The target is the Veg protein from the Terrabacteria group.

Target sequence: MIEKIKNNLKEHLGEEVKIVFNSGRNRVEEYNAIITQMYNFVFVVKLIDGVNETKSFTYSDILTQTVEIQYQQK

Starting antibody Fv, numbered sequentially along each chain: VH: QVQLVESGPEMRKPGESLKISCKTSGYTFTDYSIAWVRQLPGKGLQWMGIIFTGSGRTRYHPSVQGHVTMSTDSSLTTAYLQWSSLKASDTGIYYCARDSDPEGNYLFWDSWGQGTLVTVSS VL: DIQLTQSPDSLAVSLGERATINCKSSQSLSFGDDDKAFLAWYQHKSGQPPKLLFFWASIRASGVSDRFSGSGSGTDFTLTIDNLQAEDVALYYCQHALRGLYNFGQGTKLEIK

The predicted pose of the binder on its target:
């Protein structure tokens, strides 16, 4: 399950994605981002709409649906 | 020991079909992507496309989209590049390459085939 | 489309001297606020496949001499070869890996003066 998540992210490294993040307290945040790096348990994105702002998430965040990745077709 | 071994030189006429191969060994084939890069006479390196061997997803450079097809056979750990109708302008050297990091930290290619010379002339 | 423009197109440098090759991107290749970027350098000698020198702009690939260095960020990148040796005669390419494309620059030919 986690390996499938990692494989999907790896195929889109350097590509633009939309990230939907449930931050709790009935807040849903959306980011347009580029996947920049992948580590054993976390991955890092660069926010397109920010000034060089980065965020990191765990692969477990995707497994638990705290974070949703919407892959762009280009 | 990671190895990519390409099929031998090919001579064809315009309009003919061709399928060249890139046999891999020394690693888990479905964990890495395979890219194709060519060098036309008097030109520099040109990226042609990349195939993600685990999913079969492909991306082509626009200049070759619709002209070539990339494919794989996982049971043979082999990637293929094929033309249904060659042009004289396809004459060149064709390399296959594998990305360098199963962890996804690299998008660049540290393992290369030896190159396949394709000559297309009347 | 992301364009990579290398300069110069060709370069002649005396043995033992420093060679400098520049690569300019039409768009930023930065990961963020660090000096990593979606850019690599390759060496291509006649009769051999290309050889990866640097990835992420500045990280040396395995087996690459300390005489080589990669630097730069954003849109401007540099490959430097110190103490030039005869074996360094080759074509040199930068390459980006952003937005699902993997295009090379036009290349720089390095020769011994």
């Amino acid at each position: 399950m986690i390996e499938k998540i990692k494989n999907n992210l790896k195929e889109h490294l350097g590509e633009e994605v939309k990230i939907v993040f449930n931050s709790g307290r009935n807040r849903v945040e959306e980011y347009n981002a580029i996947i920049t790096q992948m580590y054993n348990f976390v991955f890092v994105v660069k926010l397109i709409d920010g000034v060089n702002e980065t965020k990191s998430f765990t692969y477990s965040d995707i497994l638990t649906q705290t974070v949703e990745i919407q892959y762009q077709q280009k | 020991q990671v190895q990519l071994v390409e099929s031998g030189p090919e001579m064809r006429k315009p309009g003919e079909s061709l399928k060249i191969s890139c046999k891999t060994s020394g690693y888990t084939f479905t964990d890495y992507s395979i890219a194709w890069v060519r060098q036309l006479p008097g030109k520099g390196l040109q990226w042609m496309g990349i195939i993600f061997t685990g999913s079969g997803r492909t991306r082509y450079h626009p200049s070759v989209q619709g002209h070539v097809t990339m494919s794989t056979d996982s049971s043979l750990t082999t990637a293929y590049l094929q033309w249904s109708s060659l042009k004289a302008s396809d004459t060149g050297i064709y390399y296959c390459a594998r990305d360098s990091d199963p962890e996804g930290n690299y998008l660049f290619w540290d393992s290369w085939g030896q190159g396949t010379l394709v000559t297309v002339s009347s | 489309d992301i364009q990579l423009t290398q300069s110069p197109d060709s370069l002649a440098v005396s043995l033992g001297e420093r060679a400098t090759i520049n690569c300019k991107s039409s768009q930023s290749l930065s990961f963020g606020d660090d000096d990593k970027a979606f850019l690599a350098w390759y060496q291509h000698k006649s009769g051999q496949p290309p050889k990866l020198l640097f990835f992420w702009a500045s990280i040396r690939a395995s087996g690459v001499s300390d005489r080589f260095s990669g630097s730069g960020s954003g849109t401007d990148f540099t490959l430097t070869i110190d103490n030039l040796q005869a074996e360094d005669v080759a074509l040199y390419y930068c390459q980006h890996a952003l937005r699902g494309l993997y295009n090379f620059g036009q290349g720089t030919k390095l020769e011994i003066k």

All structures and binding effects described here are computed predictions, and none has been measured.

## Step 1: Serines in three loops

The complex bearing heavy G56S/heavy N105S/light G32S is predicted to be looser than with the starting design, which remains the current lead. Heavy N105, in CDR-H3, hydrogen-bonds to the backbone of target M38, a bond that the shorter serine may be unable to reach. Light G32 loses its faint contact with target K46, N52 and T54, while heavy position 56 makes no lasting contact in either form.

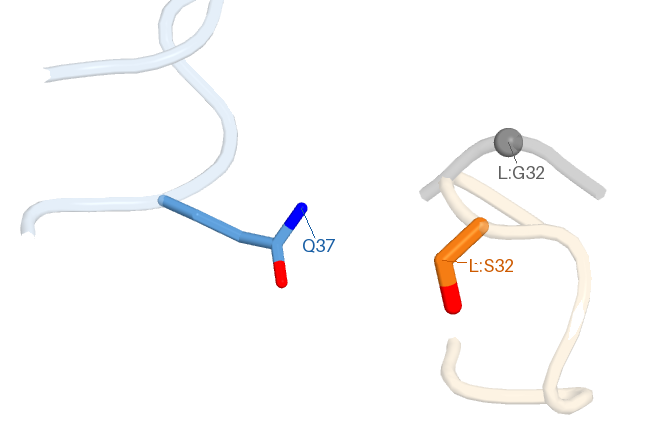
Light G32S near target Q37, with the old binder laid onto the new pose and, as in all close-ups, the old side chain gray, the new one orange and target residues blue. Only one of the repeated predictions is pictured each time, with dashes for its possible hydrogen bonds; a bond that most other predictions lack is treated as absent in the text.

## Step 2: Heavy positions 52 and 55

Heavy F52Y/S55G is expected to lower affinity for the target sharply. In the current lead, both CDR-H2 residues engage target E11, F52 by packing and S55 by a hydrogen bond. Glycine removes the serine hydroxyl, and tyrosine adds one to the ring. The variant has no reliable pose, so its contacts cannot be assessed.

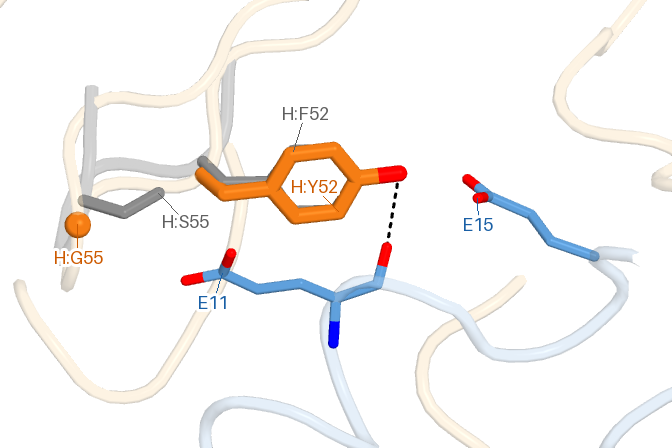
Heavy F52Y/S55G with target E11 and E15.

## Step 3: Heavy positions 99 and 106

Heavy D99L/Y106F amounts to a large predicted setback. Within CDR-H3, D99 has no stable target contact and Y106 only grazes target L13. Both mutations remove polar groups, but the variant cannot be placed with confidence, and the sparse original contacts do not explain the loss.

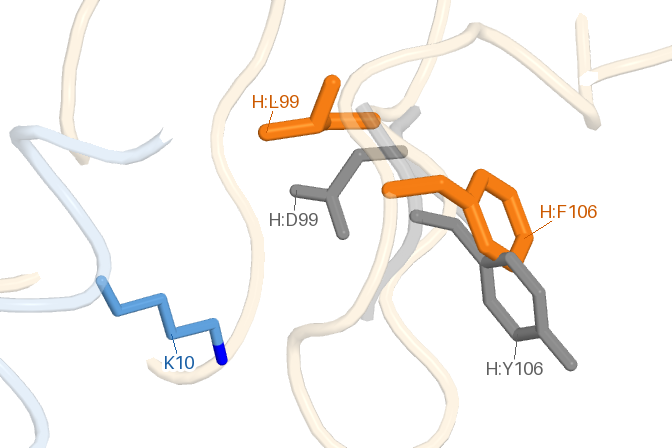
Heavy D99L/Y106F with target K10.

## Step 4: Heavy positions 31 and 107

Given heavy D31N/L107A, the model expects greatly diminished binding. Heavy D31, in CDR-H1, forms a backbone hydrogen bond to target K10, whereas N31 hardly meets that residue. Heavy L107 rests against target L13, and alanine loses this contact, probably because a methyl group is too short to pair with the leucine. Either loss could contribute.

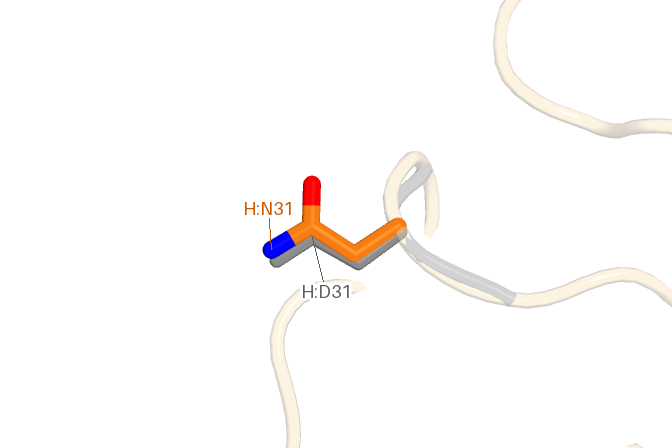
Heavy D31N, with no target residue close enough to be drawn.

## Step 5: Two alanines in CDR-H3

If heavy G104A/N105A is introduced, the current lead is predicted to remain the better binder. Heavy G104 lightly touches target K10 and L13, and N105 bonds to the backbone of target M38. Neither alanine holds a contact. As in step 1, losing the asparagine amide accompanies a setback, although neither step tests it alone.

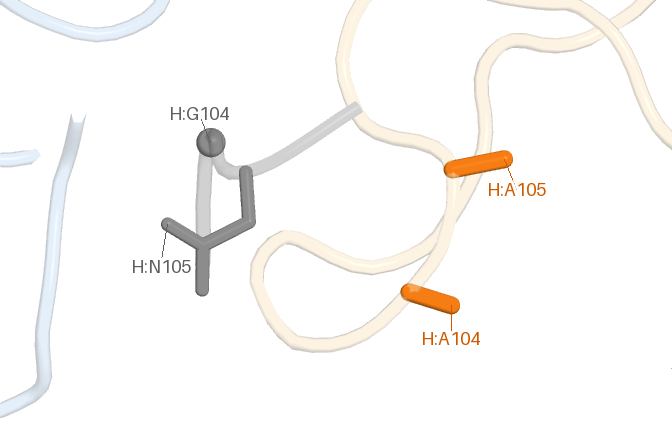
Heavy G104A/N105A, with the old binder laid onto the new pose and no target residue close enough to be drawn.

## Step 6: Heavy positions 31 and 99

The complex bearing heavy D31Y/D99P is likely tighter than with the current lead, and both mutations are carried forward. Heavy Y31 keeps the backbone hydrogen bond to target K10, and position 99 still has no steady contact. Heavy S55 gains a backbone hydrogen bond to target E11, and light R99 now packs against target E16. Removing two negative charges may suit this glutamate-rich surface, and proline may stiffen CDR-H3, but their contributions cannot be separated.

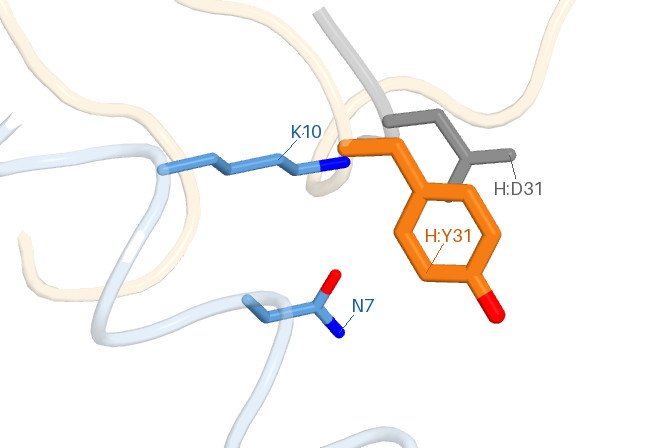
Heavy D31Y with target N7 and K10.

## Step 7: Heavy positions 52, 54 and 104

Heavy F52L/G54S/G104W is expected to reduce affinity substantially. Leucine replaces the flat ring that lies against target E11, while heavy G54 and G104, which skim target E11 and L13 respectively, both acquire side chains. Crowding is plausible, especially from tryptophan, but no dependable pose emerges to support this.

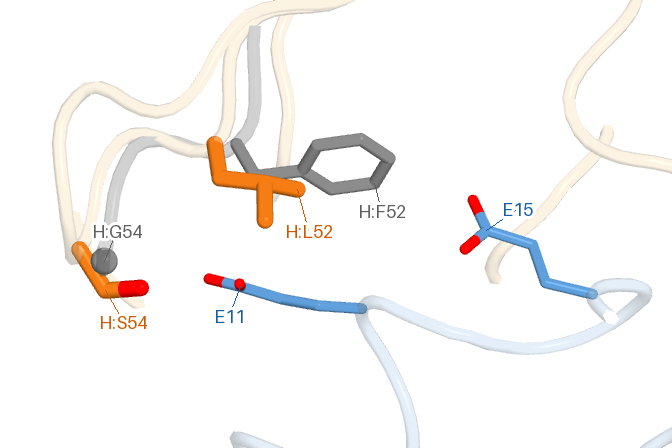
Heavy F52L/G54S near target E11 and E15, with the variant laid onto the earlier design's pose.

## Step 8: Heavy positions 31 and 57, light position 37

For heavy Y31D/heavy R57N/light A37S, the prediction is a major setback. Heavy R57 bonds to the backbone of target E11, packs against H12 and forms a salt bridge with E15. The shorter, neutral asparagine keeps only packing and hydrogen bonding with E11. The restored heavy D31 retains its bond to target K10 but sits near the like charge of E3.

Light position 37 makes no steady contact in either form. The pose shifts, costing backbone bonds from heavy S55 to target E11 and from light S30 to target K46. A poorer charge match is a reasonable explanation.

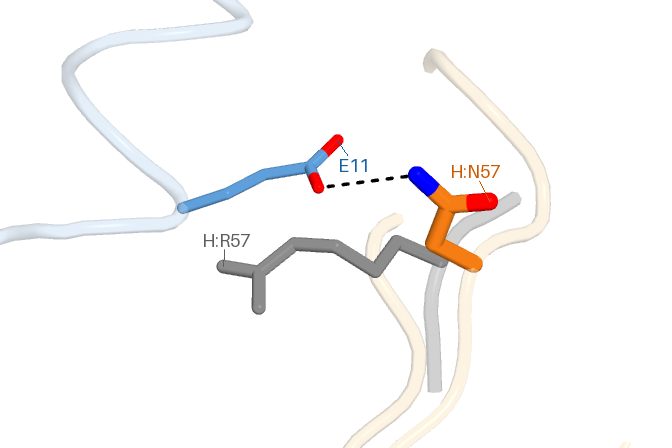
Heavy R57N with target E11, the old binder laid onto the new pose.

## Step 9: Heavy positions 52 and 55 with Y31/P99

Given heavy F52Y/S55G on the current lead, the model expects much weaker binding. Heavy Y52 packs against target E11 as phenylalanine does, adding no new partner. Heavy G55 only brushes E11, where serine bonds through both its side chain and its backbone. Those lost bonds appear to go uncompensated in this pose.

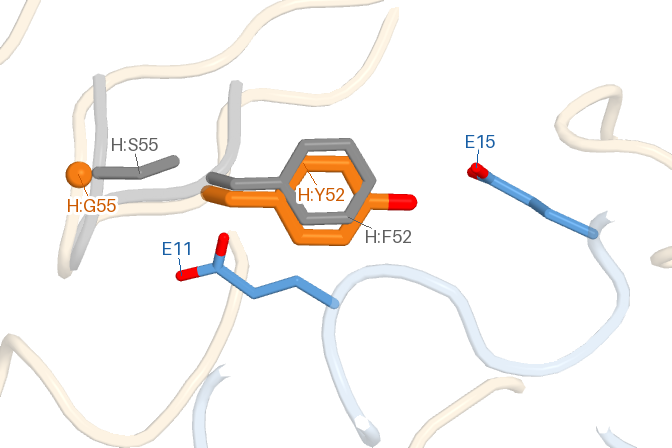
Heavy F52Y/S55G beside target E11 and E15.

## Step 10: Heavy position 52, light position 38

With heavy F52Y/light F38I, the current lead is predicted to stay far ahead as a binder. Heavy Y52 again simply preserves packing against target E11. Light F38, in CDR-L1, covers target G14 and the strand residues I34 and T36, whereas the smaller isoleucine just reaches G14. Packing is lost with nothing gained in return, which may account for the decline.

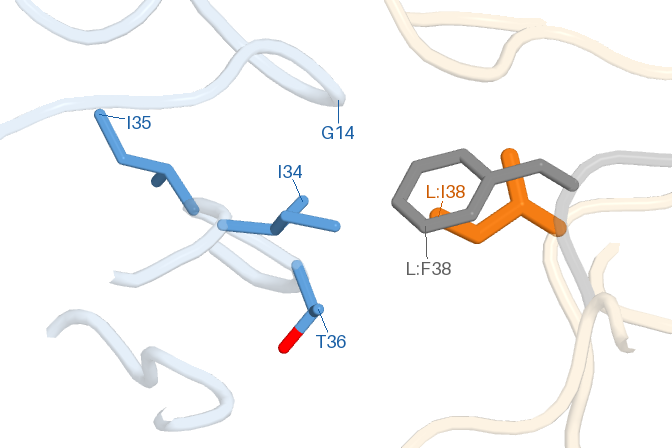
Light F38I with target G14, I34, I35 and T36.

## Step 11: Heavy position 102, light position 38

The complex bearing heavy P102D/light F38I is predicted to be tighter, and this variant becomes the current lead. Heavy position 102 has no stable contact before or after, and light I38 only grazes target I34 and T36. The pose shifts, however: heavy G104 forms a backbone-to-backbone hydrogen bond with target M38, and the backbone of heavy E103 bonds to target Y39. Heavy R57 trades its contacts with target H12 and the E11 backbone for a salt bridge with E11, while heavy S55 loses its backbone bond.

Since light F38I also appears in the setback of step 10, its effect may depend on context. Replacing proline could free CDR-H3 to reach the target backbone, but P102D is not tested alone.

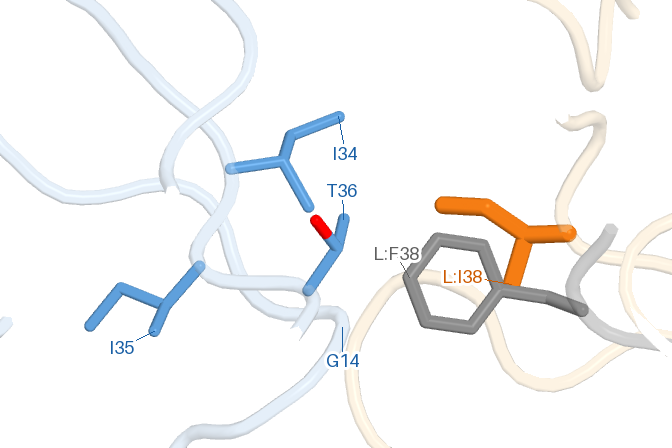
Light F38I beside target G14, I34, I35 and T36.

## Step 12: Heavy positions 52 and 55, light position 101

Heavy F52Y/heavy S55G/light L101M is expected to leave affinity about the same and is not adopted. Heavy Y52 now packs against target K10 as well as E11, while G55 loses the serine's hydrogen bond. Heavy R57 exchanges its salt bridge with target E11 for one with E15, plus hydrogen bonds to H12 and the E11 backbone. Light position 101, in CDR-L3, has no steady contact either way. The gains and losses seem to cancel.

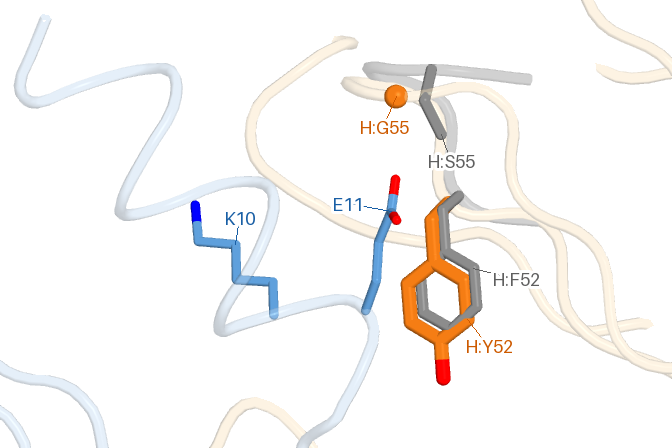
Heavy F52Y/S55G with target K10 and E11.

## Step 13: Heavy positions 55, 104 and 106

Heavy S55N/G104D/Y106H is, by prediction, a severe setback. All three positions contact the target in the current lead: S55 bonds to target E11, G104 pairs with the M38 backbone, and Y106 packs against K10, L13 and M38. Aspartate may hinder the close approach that glycine allows, and histidine offers less nonpolar surface than tyrosine. Without a trustworthy pose, both explanations remain tentative.

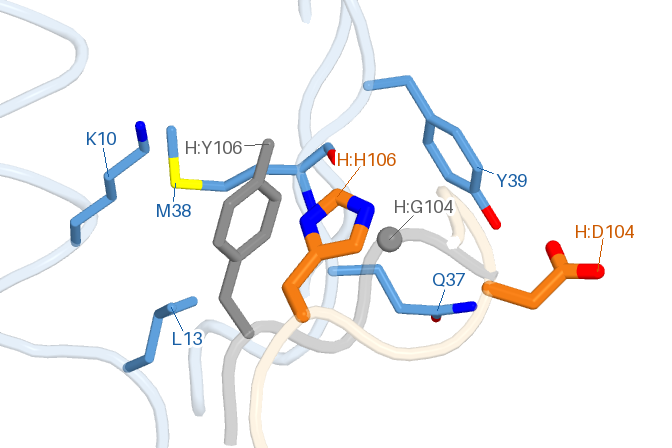
Heavy G104D/Y106H near target K10, L13, Q37, M38 and Y39, with the variant laid onto the earlier design's pose.

## Step 14: Heavy position 106, light position 99

Given heavy Y106S/light R99I, the model expects markedly diminished binding. Serine removes the ring that spans target K10, L13 and M38. Light R99, in CDR-L3, pairs with the backbone of target G14 and forms a salt bridge with E16, which isoleucine cannot do. The variant's placement is uncertain, and either mutation could be responsible.

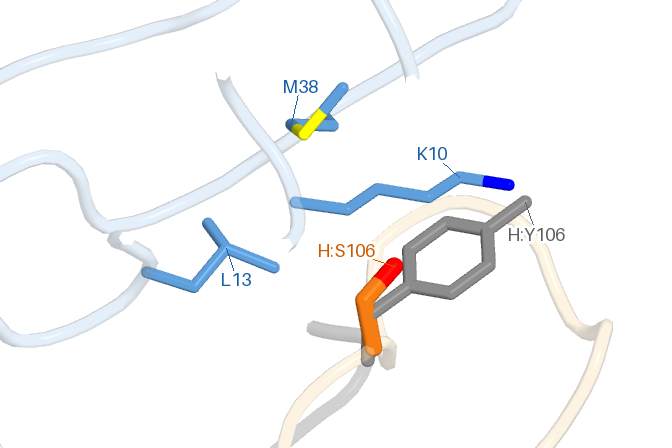
Heavy Y106S with target K10, L13 and M38.

## Step 15: Heavy positions 52 and 55 in the shifted pose

If heavy F52Y/S55G is introduced, the current lead is predicted to be roughly matched, and it is retained. Heavy Y52 adds packing against target K10, G55 bonds to target E11 through its backbone, and heavy R57 rearranges as in step 12. Light G32 loses a backbone bond to target N52.

The same pair is strongly disfavored in steps 2 and 9, so the shifted pose appears to accommodate it better. Comparison with step 12 also suggests that light L101M has little effect here.

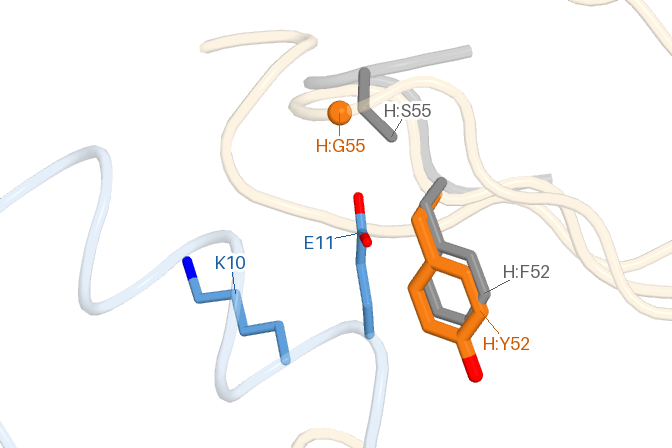
Heavy F52Y/S55G beside target K10 and E11.

## Step 16: Heavy position 57, light position 102

The complex bearing heavy R57Q/light Y102F is likely far looser than with the current lead. Glutamine cannot reproduce the salt bridge from heavy R57 to target E11, and light Y102, which loses its hydroxyl, has only marginal contact with target L13. No credible pose is obtained. Together with step 8, this suggests a need for positive charge at heavy position 57, though both steps include other mutations.

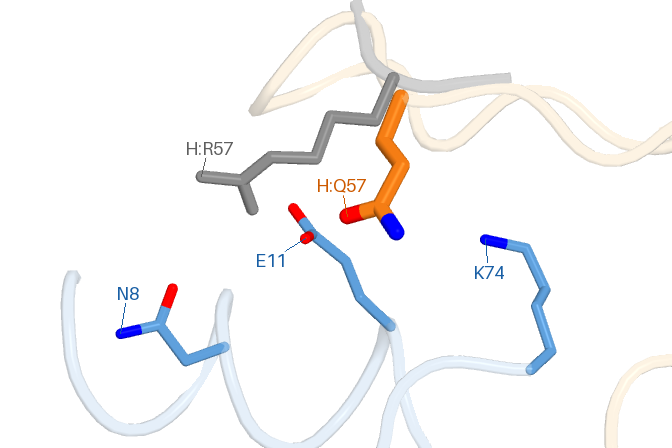
Heavy R57Q near target N8, E11 and K74, with the variant laid onto the earlier design's pose.

## Step 17: Heavy positions 52 and 110, light position 101

Heavy F52Y/heavy D110A/light L101M is expected to raise affinity, and all three mutations are carried forward. Heavy Y52 packs against target K10 and E11, this time with heavy S55 still bonded to E11. Neither heavy position 110 nor light position 101 holds a target contact before or after.

Light I38 gains packing against target T36, while contacts lapse between heavy Y106 and target L13, light G32 and target N52, and light L98 and target I34. Broader ring packing with the serine retained may explain the gain, but an indirect effect of heavy D110A is also possible.

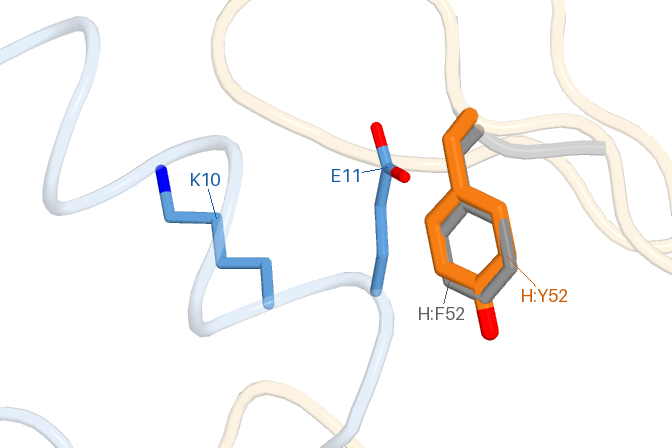
Heavy F52Y with target K10 and E11.

## Step 18: Light positions 31 and 32

The predicted result of light F31D/G32Y is a large setback. Light F31, in CDR-L1, packs against target I34, K46 and I48, whereas aspartate only skims K46, N52 and E53. Light Y32 packs against target N52, replacing glycine's faint contacts with several nearby residues. Neighboring light D33 loses its packing against target E53 and its backbone bond to T54. A charged group probably suits the isoleucine patch poorly, and the added bulk may displace the loop.

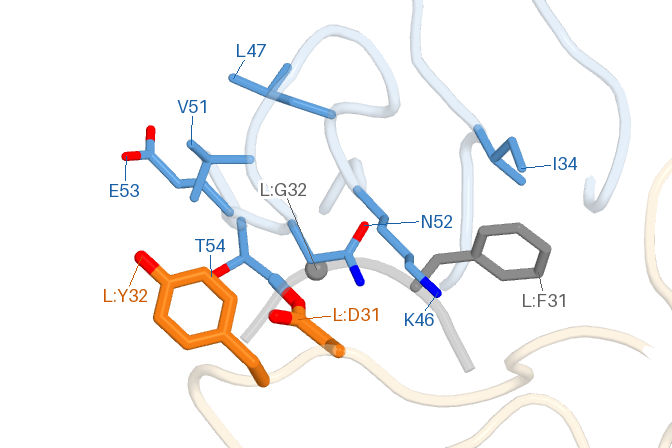
Light F31D/G32Y with target I34, K46, L47, V51, N52, E53 and T54.

## What the predictions favor

The best design is the lead from step 17, carrying heavy D31Y/F52Y/D99P/P102D/D110A and light F38I/L101M. It is predicted to bind far better than the starting design, and its interface is modelled with confidence.

Final sequence: VH: QVQLVESGPEMRKPGESLKISCKTSGYTFTYYSIAWVRQLPGKGLQWMGIIYTGSGRTRYHPSVQGHVTMSTDSSLTTAYLQWSSLKASDTGIYYCARPSDDEGNYLFWASWGQGTLVTVSS VL: DIQLTQSPDSLAVSLGERATINCKSSQSLSFGDDDKAILAWYQHKSGQPPKLLFFWASIRASGVSDRFSGSGSGTDFTLTIDNLQAEDVALYYCQHALRGMYNFGQGTKLEIK

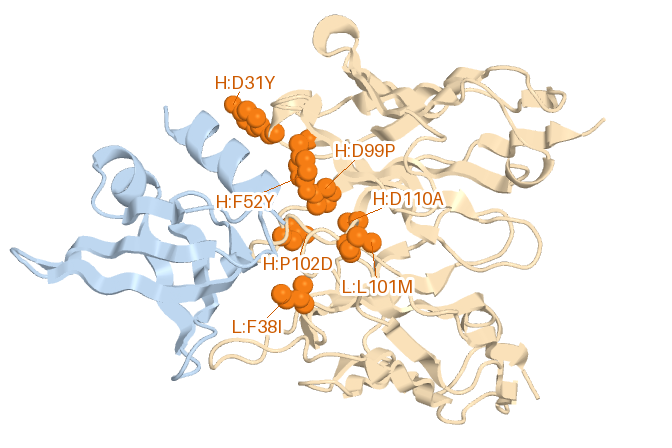
The whole final complex, with the target pale blue, the binder pale orange and side chains that differ from the start shown as orange spheres.

Along the target's helix and the loop after it, the predictions favor aromatic packing combined with hydrogen bonds and positive charge. Heavy Y31 packs against target E3 and bonds to K10, heavy Y52 covers K10 and E11, and the hydroxyl of heavy S55 bonds to E11. Heavy R57 and R59 form salt bridges with target E11 and E15 respectively.

Around target L13, M38 and Y39, they favor large nonpolar surfaces and close backbone pairing. Heavy Y106 lies against target K10 and M38, and heavy L107 against L13. The backbones of heavy E103, heavy G104 and light R99 bond to target Y39, M38 and G14 respectively, with glycine apparently suiting heavy position 104.

On the target's strands, the preferred arrangement has light F31 against target I34, K46 and I48, light I38 against T36, and light W56 against Q37. Acidic side chains fit beside this packing, with light D33 hydrogen-bonded to target T54 and light D34 paired with K46.

Because every step combines mutations, the cautions for single positions are inferences. The predictions disfavor neutral amides at heavy 57, an acid near target E3, small side chains at heavy 106 or 107, added bulk at heavy 104, and an acid at light 31 combined with bulk at light 32. Preferences at heavy 52, heavy 55 and light 38 appear to depend on the pose, so they are best reassessed whenever it shifts.